# Antibody mutations against a Eubacteriales family 2 glycosyltransferase

The target is a glycosyltransferase family 2 protein from Eubacteriales, possibly a single domain of it: MKPLISVIVPIYKVEKYLAICVDSLLRQSYGNLEVILVDDGSPDECPAICDKYQNKDNRIKVIHKKNGGLSDARNVGLDIAQGEYVAFVDSDDFVDEDYIYKLYNALQQNRTSIAVCGSNMCDSG

The starting antibody Fv, with heavy and light chains each numbered sequentially: VH: QVQLVQSGAEVKKPGSSVKVSCKAFGGGADRLHYSWVRQAPGQGLEWMGRIYPIIGRANYAQKFQGRVTLIADKSTNTAYMELSSLRSEDTAVYYCAGNDSLDGIDGLEIWGQGTMVTVSS VL: DIQMTQSPSSLSASVGDRVTITCRASQGIYNYLAWYQQKPEKAPKSLIYAASFLQSGVPSRFSGSGSGTDFTLTISSLQPEDFATYYCQQYRSTRWTFGGGTKVEIK

Backbone model:
């Protein structure tokens, strides 16, 4: 019924926050998601955390890449995204349970396929 | 390997408040998320809420919204649960339980020993 | 809130028996289900998370299965130390809920 939404999460040196972020995405009221974790060559525990999630939830996809910066990580996630809509979420954010649902409604109202979110506010228009 | 040690049993009068502490020890104690679960005598388990100390946020079961406050002190690796306006129905064992934030939420993997709170006149 | 219905509420079994406990969620929870064992006057002990993953140190005679709304805990060959009450618990939503428990007694 609801379309697939791809959530791209670029990751570098955020081991203290990553699991909090990913858990909040997997518990969204909007359930038809793929969550694409792009490990941008993180030197901390992030690569291992990503792999644990991929093993536990089949909505998770993980890419491990050589460090190339935020824009490169986002582009890598876009290349494999299969959702009708795409959202970007910062790996150190905690998102409320209706966050993706609100983004979806905003995308429908503005007729756009891409939303970028670095905070609790998104501009899609 | 993390251990959770709770404060001792308490006897309280109706209308008062109780504050139960839960101190974490061992490797990973500084990165736990805490949940609080109670069990009235002869009854099942009841989830009360959870706190994420790293981000300072808490979620509460609807039944306890407004009566329970969860607190975390990161400097001492101690979580607290405060329950106000106590009634006889609040007589229960109160457990803290924790998760290592690096693992995400994989059920309630670490449990304290429980704290008996008796509410009687 | 998501309601968790456990059955049976109690059962009697002999050492060596296969024991099956079921848990049903009032709505889909994916595999966000945990199982706990609780012995009298003790804190619960985590057995299984994500419906089927054994916690460290849990004997292999315990297994979990299911996804969506219907879940099962199986003890393949009941041992004397397995007499306890078992609880399922969903952690899919922001407000967690436990099942009512299943007491396993020796016949």
């Amino acid at each position: 019924m609801k379309p697939l939404i791809s959530v791209i999460v670029p990751i570098y040196k955020v081991e203290k926050y990553l699991a909090i972020c990913v858990d909040s995405l997997l518990r969204q009221s909007y359930g038809n998601l793929e969550v694409i974790l792009v490990d941008d060559g993180s030197p901390d525990e992030c690569p291992a955390i990503c792999d644990k999630y991929q093993n536990k939830d089949n909505r998770i996809k993980v890419i491990h890449k050589k460090n190339g910066g935020l824009s490169d990580a986002r582009n890598v996630g876009l290349d494999i995204a299969q959702g009708e809509y795409v959202a970007f979420v910062d790996s150190d954010d905690f998102v409320d349970e209706d966050y993706i649902y609100k983004l979806y409604n905003a995308l429908q109202q503005n007729r756009t396929s891409i939303a970028v979110c670095g905070s609790n506010m998104c501009d899609s228009g | 390997q993390v251990q959770l040690v709770q404060s001792g049993a308490e006897v309280k009068k109706p209308g008062s408040s109780v504050k139960v502490s839960c101190k974490a020890f061992g490797g990973g104690a500084d990165r736990l998320h805490y949940s609080w679960v109670r069990q009235a005598p002869g009854q099942g388990l009841e989830w009360m809420g959870r706190i994420y100390p790293i981000i300072g946020r808490a979620n509460y079961a609807q039944k306890f919204q407004g009566r329970v406050t969860l607190i975390a002190d990161k400097s001492t690796n101690t979580a607290y649960m405060e329950l106000s306006s106590l009634r006889s129905e609040d007589t229960a064992v109160y457990y803290c339980a924790g998760n290592d934030s690096l693992d995400g939420i994989d059920g309630l993997e670490i449990w304290g020993q429980g704290t008996m709170v008796t509410v009687s006149s | 809130d998501i309601q968790m219905t456990q059955s049976p509420s109690s059962l009697s079994a002999s050492v060596g028996d296969r024991v099956t406990i079921t848990c049903r969620a009032s709505q889909g929870i994916y595999n966000y289900l945990a199982w706990y064992q609780q012995k009298p006057e003790k804190a619960p002990k985590s057995l299984i998370y994500a419906a089927s993953f054994l916690q460290s140190g849990v004997p292999s005679r315990f297994s979990g299965s299911g996804s969506g709304t219907d879940f099962t805990l199986t003890i393949s060959s009941l041992q004397p130390e397995d007499f306890a009450t078992y609880y399922c618990q969903q952690y899919r939503s922001t407000r967690w809920t436990f099942g009512g428990g299943t007491k396993v007694e020796i016949k």

All structures and outcomes here are computed predictions, and none has been checked by experiment.

## The light-chain loops and CDR-H2

The first candidate pairs light Phe53→Leu in CDR-L2 with light Arg92→Met in CDR-L3. The phenylalanine rests on target Asn55, while the arginine lies against target Arg27 and hydrogen-bonds to the backbone there and at Gln28.

Predicted binding is essentially unchanged, and the starting design stays. Light Leu53 only grazes target Lys56, but light Met92 still packs on Arg27 and bonds to it through the backbone. A long, uncharged side chain seems able to stand in for the arginine.

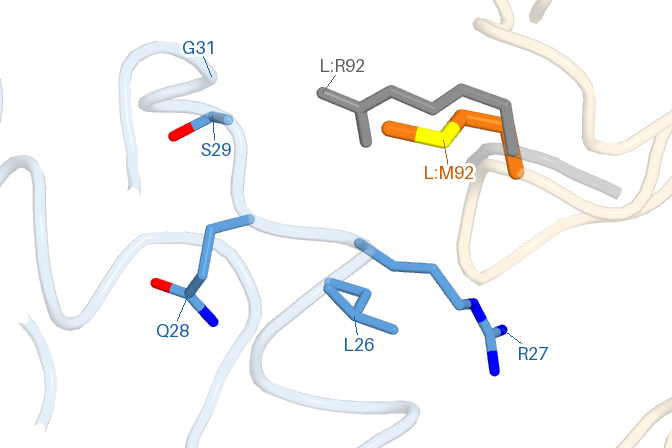
Light Arg92→Met beside target Leu26, Arg27 and Gln28, with the old side chain in gray, the new one in orange and target residues in blue. The close-ups each come from a single predicted structure, whose polar contacts are dashed; only those that persist from model to model count as bonds in the text.

The next candidate combines heavy Ile54→Asp in CDR-H2 with light Arg92→Thr. The isoleucine packs on target Tyr17 and Ile20, and the arginine holds the Arg27 region as before.

This pair is predicted to bind worse and is dropped. Heavy Asp54 lies against target Lys16 instead of the hydrophobic patch, and light Thr92 scarcely reaches Arg27. Light Asn31 and Thr94 also lose their hydrogen bonds to the target. Both mutations give up packing, so either could be responsible.

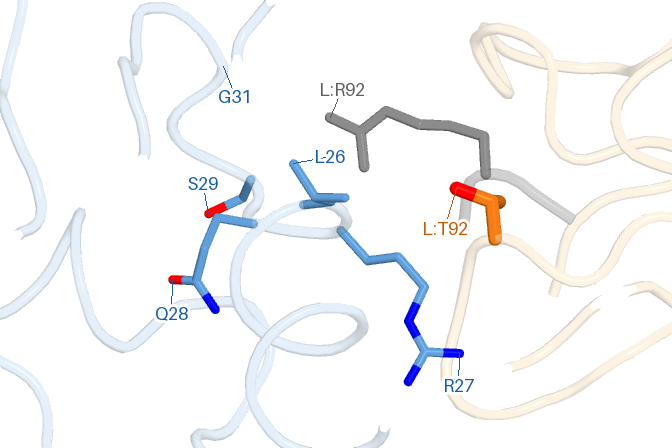
Light Arg92→Thr near target Leu26, Arg27 and Gln28.

## CDR-H3 and the target helices

Heavy Asp103→Tyr and heavy Ile105→Lys come together in CDR-H3. The aspartate forms a salt bridge with target Lys52 and a backbone hydrogen bond to Lys56. The isoleucine packs on target Asp23 and bonds to it through the backbone.

Predicted binding is far weaker, and the starting design remains. No reliable binding arrangement emerges, so there are no new contacts to interpret. Replacing an acid with a bulky ring while adding a positive charge may suit this lysine-bearing surface poorly, but that is conjecture.

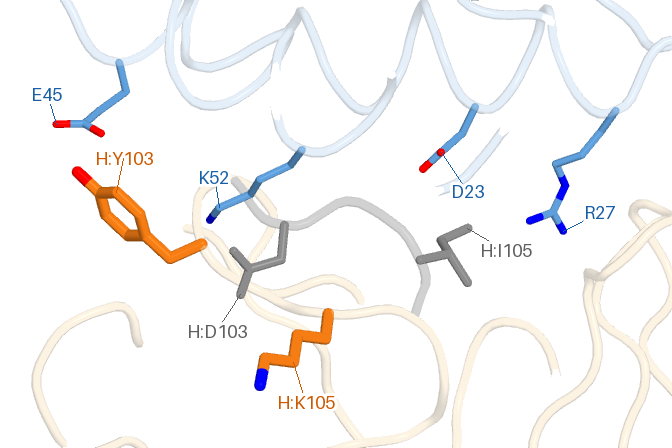
Heavy Asp103→Tyr and Ile105→Lys laid onto the earlier design's pose, with target Asp23, Arg27, Glu45 and Lys52.

In the same loop, heavy Leu102→Glu is tried with heavy Asp106→Tyr. The leucine packs on target Glu15, and the aspartate sits against target Lys56 in a salt bridge.

The candidate is predicted to bind worse than the start and is set aside. Heavy Glu102 touches target Ile49 but brings its negative charge close to Glu15. Heavy Tyr106 still lies on Lys56, without the charge pairing. One mutation adds a likely repulsion and the other removes an attraction, and their shares cannot be separated.

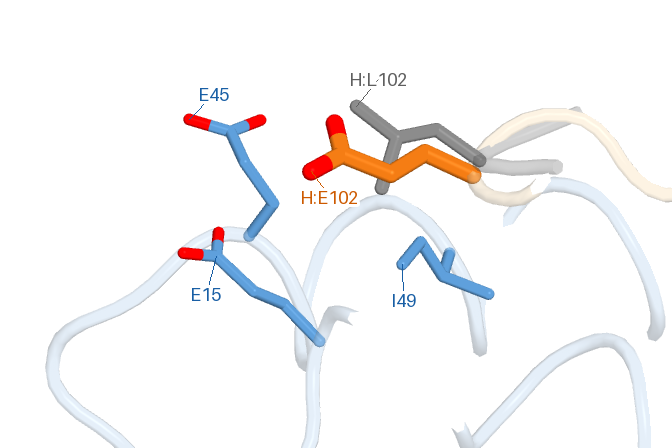
Heavy Leu102→Glu among target Glu15, Glu45 and Ile49.

Heavy Ser101→Tyr enlarges a CDR-H3 residue that only brushes target Ala19.

Predicted binding hardly moves, so the mutation is not kept. The ring does reach target Lys16, but that contact alone appears to be worth little.

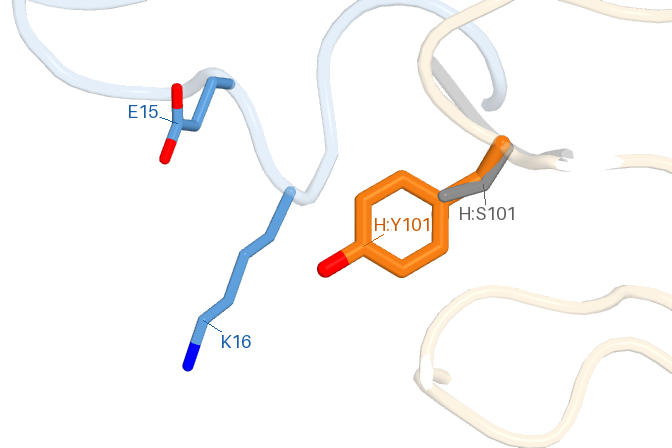
Heavy Ser101→Tyr beside target Glu15 and Lys16.

Heavy Ser101→Tyr is next joined by heavy Gly104→Ala. Like the serine, the glycine makes only glancing contact, in its case with target Ala19, Asp23 and Tyr53.

This candidate is predicted to bind better, and with both mutations it becomes the best design so far. Heavy Ala104 packs on target Tyr53, and heavy Tyr101 covers Glu15 as well as Lys16. Heavy Tyr52 also settles on target Ile20, heavy Leu102 on Glu45 and light Ala50 on Lys56. Since the tyrosine alone changes little, the alanine makes the difference, at least in its company. The methyl group probably fills a small gap between the helices and may also stiffen the loop.

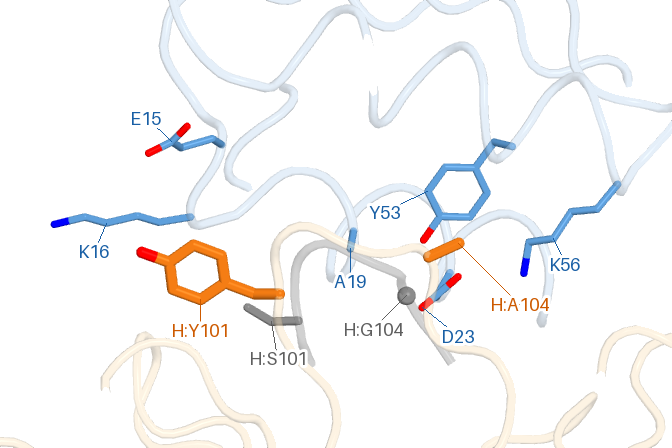
Heavy Ser101→Tyr and Gly104→Ala with target Glu15, Lys16, Ala19, Asp23, Tyr53 and Lys56.

## The loops around CDR-H3

Heavy Ile54→Val, heavy Ile105→Gly and light Thr94→Leu arrive in one candidate. Heavy Ile54 now packs on target Lys16 and Tyr17, and heavy Ile105 packs on and bonds to Asp23. Light Thr94, in CDR-L3, hydrogen-bonds to target Glu97.

Predicted binding is stronger, and all three are carried forward. Heavy Val54 keeps the same partners, heavy Gly105 barely meets target Asp23 and Tyr53, and light Leu94 skims Arg27, Phe94 and Glu97. These contacts do not explain the gain. Nearby, heavy Leu102 shifts from target Glu15 to Ile49, and heavy Asp103 regains its backbone bond to Lys56. Glycine may let CDR-H3 seat differently, but no single mutation can be credited.

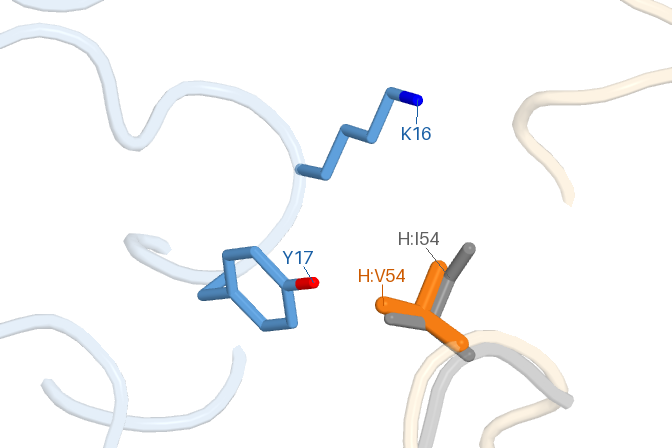
Heavy Ile54→Val against target Lys16 and Tyr17.

Light Tyr30→Lys replaces a CDR-L1 ring that lies on target Arg59.

The lysine version is predicted to bind worse and is not retained. Light Lys30 still touches Arg59, now placing positive charge beside positive charge, and heavy Tyr52 loses a hydrogen bond to target Arg27. An aromatic ring is a natural partner for arginine's flat guanidinium group, so trading it for a repelling charge is the likely cost.

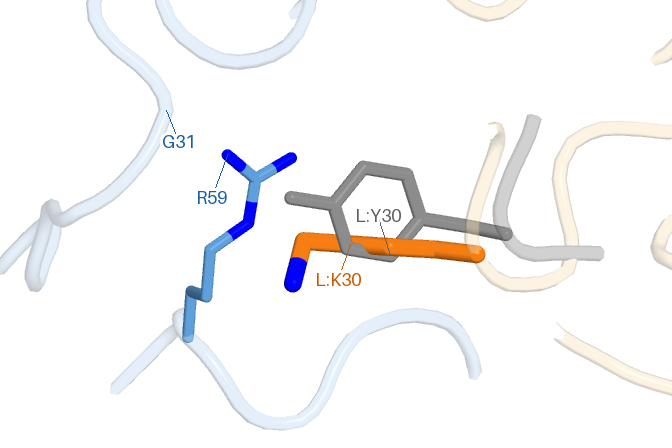
Light Tyr30→Lys near target Gly31 and Arg59.

Heavy Tyr52→Asp in CDR-H2 is combined with heavy Tyr101→Asn. The first ring packs on target Ile20 and Phe94 and hydrogen-bonds to Arg27, and the second covers Glu15 and Lys16.

Predicted binding is much weaker, leaving the best design so far in place. Heavy Asp52 finds no lasting partner, heavy Asn101 only skirts the surface, and heavy His33 comes off target Ile20. A new salt bridge from heavy Asp30 to target Lys16 does not compensate. Serine and tyrosine performed alike at heavy 101 earlier, which casts suspicion on the loss of heavy Tyr52 from the hydrophobic patch, though that change is not isolated.

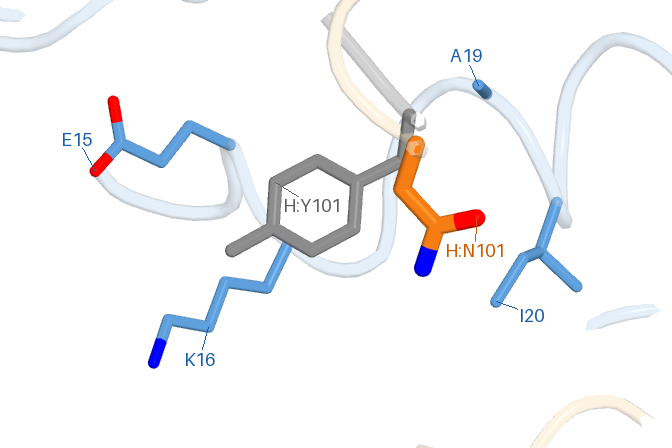
Heavy Tyr101→Asn near target Glu15, Lys16, Ala19 and Ile20.

## Around target Lys52, Asn55 and Glu97

Heavy Asp103→Ser changes the residue that salt-bridges target Lys52 and bonds through its backbone to Lys56.

The candidate is predicted to bind about as well as the best design so far, which keeps its aspartate. Heavy Ser103 hardly touches either lysine, but neighboring heavy Ala104 picks up a backbone bond to Lys56. The salt bridge appears dispensable, perhaps because the loop can anchor itself one residue along.

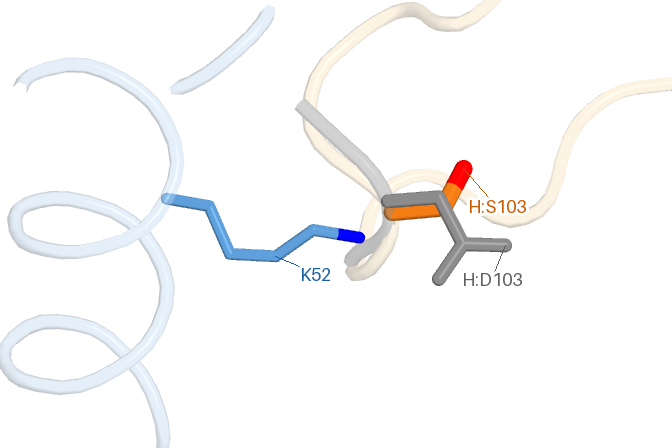
Heavy Asp103→Ser beside target Lys52.

Heavy Asp103→Tyr alters that same salt-bridging residue, this time with light Leu94→Ile. The leucine lightly touches target Arg27, Phe94 and Glu97.

Here predicted binding is weaker, and neither mutation is kept. Heavy Tyr103 just grazes Lys52, and light Ile94 retains only a faint contact with Glu97. Serine also lacks the salt bridge, so its loss is an insufficient explanation. The ring's bulk or isoleucine's different branching may be the problem.

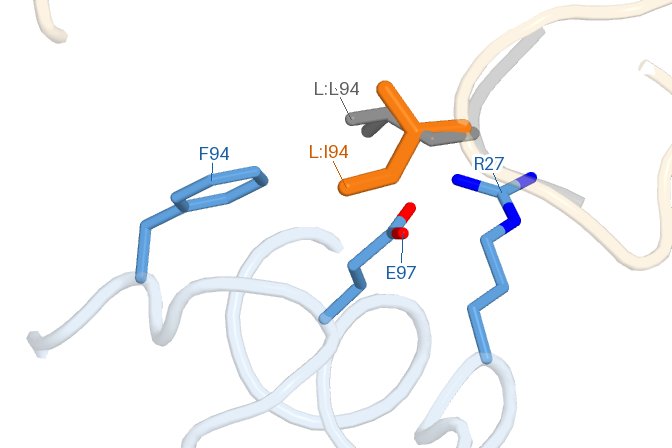
Light Leu94→Ile with target Arg27, Phe94 and Glu97.

Light Phe53→Tyr adds a hydroxyl to a CDR-L2 ring that now barely reaches target Asn55.

There is no appreciable change in predicted binding, and phenylalanine stays. The tyrosine makes the same marginal contact, and its hydroxyl finds no partner on the target.

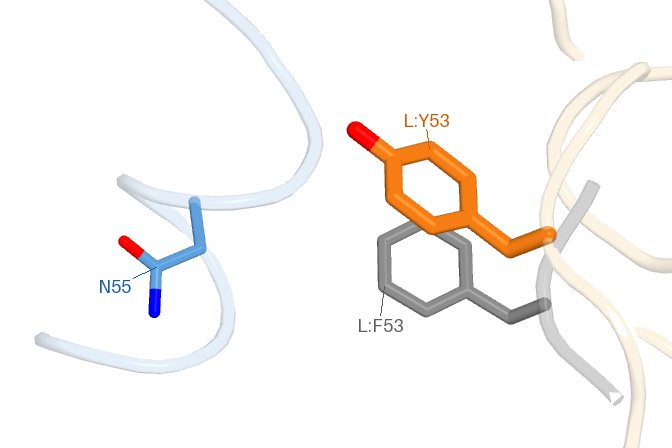
Light Phe53→Tyr next to target Asn55.

## CDR-L3 and CDR-H3 at target Arg27 and Tyr53

Light Arg92→Leu is tried alone. At this stage the arginine packs on target Arg27, hydrogen-bonds to the backbone of Leu26 and Arg27, and sits near the like charge of Arg59.

The leucine candidate is predicted to bind better and becomes the best design so far. Light Leu92 keeps both packing and a backbone bond at Arg27. Light Leu94 now packs on Arg27 too, and heavy Ala104 bonds to Lys56, although heavy Tyr52 gives up its bond to Arg27.

Leucine plausibly removes a repulsion while remaining large enough to cover the arginine's hydrocarbon stem, which threonine barely reached. Methionine also removed the charge, with no gain, but in another background and alongside a second mutation. Shape or context therefore probably matters too.

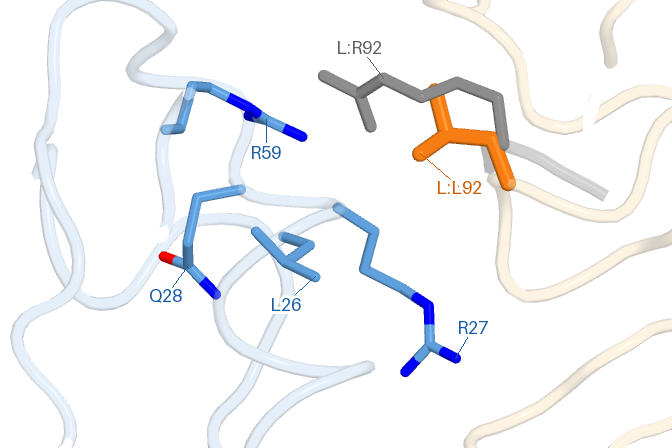
Light Arg92→Leu with target Leu26, Arg27, Gln28 and Arg59.

Heavy Ala104→Ser and heavy Gly105→Ser put hydroxyls on adjacent CDR-H3 residues. The alanine packs on target Tyr53 and bonds through its backbone to Lys56, while the glycine skims Asp23 and Tyr53.

Predicted binding is far weaker, and the pair is discarded. Heavy Ser104 still packs on Tyr53 and bonds to Lys56, heavy Ser105 grazes Asp23, and light Phe53 loses its packing on Lys56. Such modest differences do not account for so large a drop. Burying polar groups or altering the loop's preferred shape could be involved.

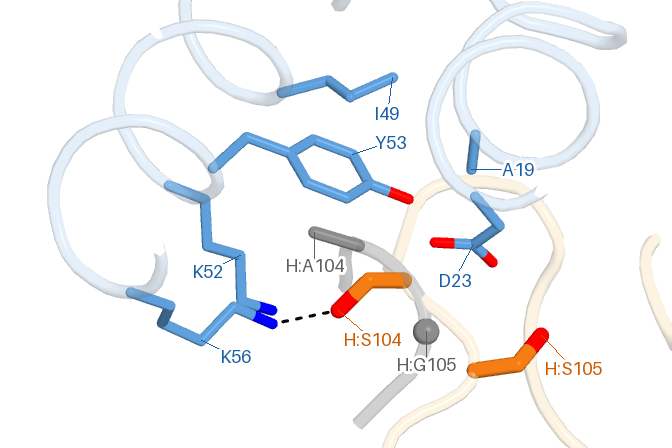
Heavy Ala104→Ser and Gly105→Ser among target Ala19, Asp23, Ile49, Lys52, Tyr53 and Lys56.

Heavy Ala104→Gly and light Leu92→Arg restore two starting residues. The alanine holds target Tyr53 and Lys56, and the leucine lies on target Arg27.

The reverted candidate is predicted to bind worse and is not adopted. Heavy Gly104 only brushes target Ala19 and Tyr53. Light Arg92 bonds to the backbone of Arg27 and Gln28 but again approaches Arg59, and light Tyr30 loses a hydrogen bond to that residue. The result agrees with the earlier gains at both positions without showing which matters more.

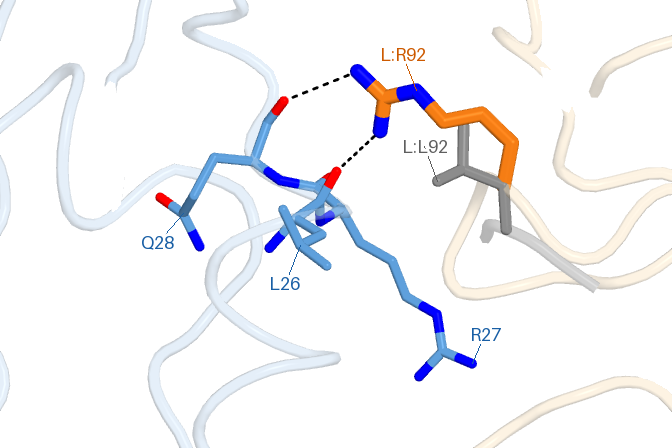
Light Leu92→Arg beside target Leu26, Arg27 and Gln28.

## What the target wants from a binder

The best design overall carries heavy Ile54→Val, Ser101→Tyr, Gly104→Ala and Ile105→Gly, with light Arg92→Leu and Thr94→Leu. It is predicted to bind far better than the start, with a confidently modelled interface.

Its sequence is: VH: QVQLVQSGAEVKKPGSSVKVSCKAFGGGADRLHYSWVRQAPGQGLEWMGRIYPVIGRANYAQKFQGRVTLIADKSTNTAYMELSSLRSEDTAVYYCAGNDYLDAGDGLEIWGQGTMVTVSS VL: DIQMTQSPSSLSASVGDRVTITCRASQGIYNYLAWYQQKPEKAPKSLIYAASFLQSGVPSRFSGSGSGTDFTLTISSLQPEDFATYYCQQYLSLRWTFGGGTKVEIK

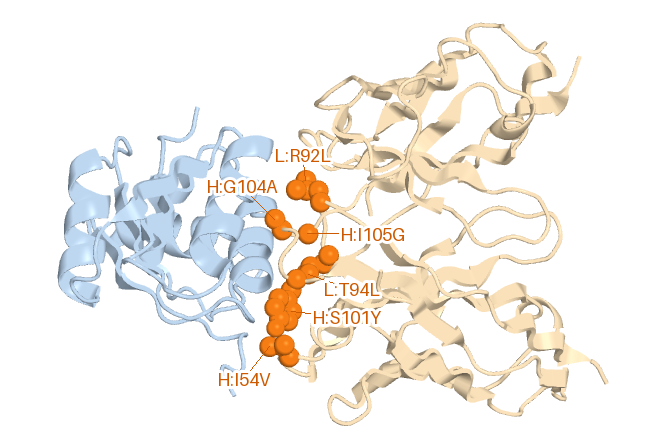
The whole final complex, with the target in pale blue, the antibody in pale orange and side chains that differ from the start as orange spheres.

The predictions favor hydrophobic and aromatic cover for target Tyr17, Ile20 and Phe94, supplied by heavy His33, Tyr52, Val54 and Ile55. In CDR-H3 they favor alanine at heavy 104 against target Tyr53, followed by glycine, although the glycine's contribution is never isolated. Heavy Leu102 stays uncharged beside target Glu15 and Glu45, and heavy Asp106 pairs with Lys56. Heavy 103 accepts aspartate or serine, while heavy 101 and light 53 appear tolerant.

On the light chain, the clearest modelled preferences are tyrosine at 30 against target Arg59 and leucine at 92 against Arg27. Light Leu94 extends that nonpolar cover toward target Phe94 and Glu97.

Above all, the predictions argue against positive charge near target Arg59. With less certainty, since these mutations come in pairs, they also disfavor acids at heavy 52, 54 and 102, tyrosine at heavy 103 or 106, lysine at heavy 105, and serines at heavy 104 and 105 together.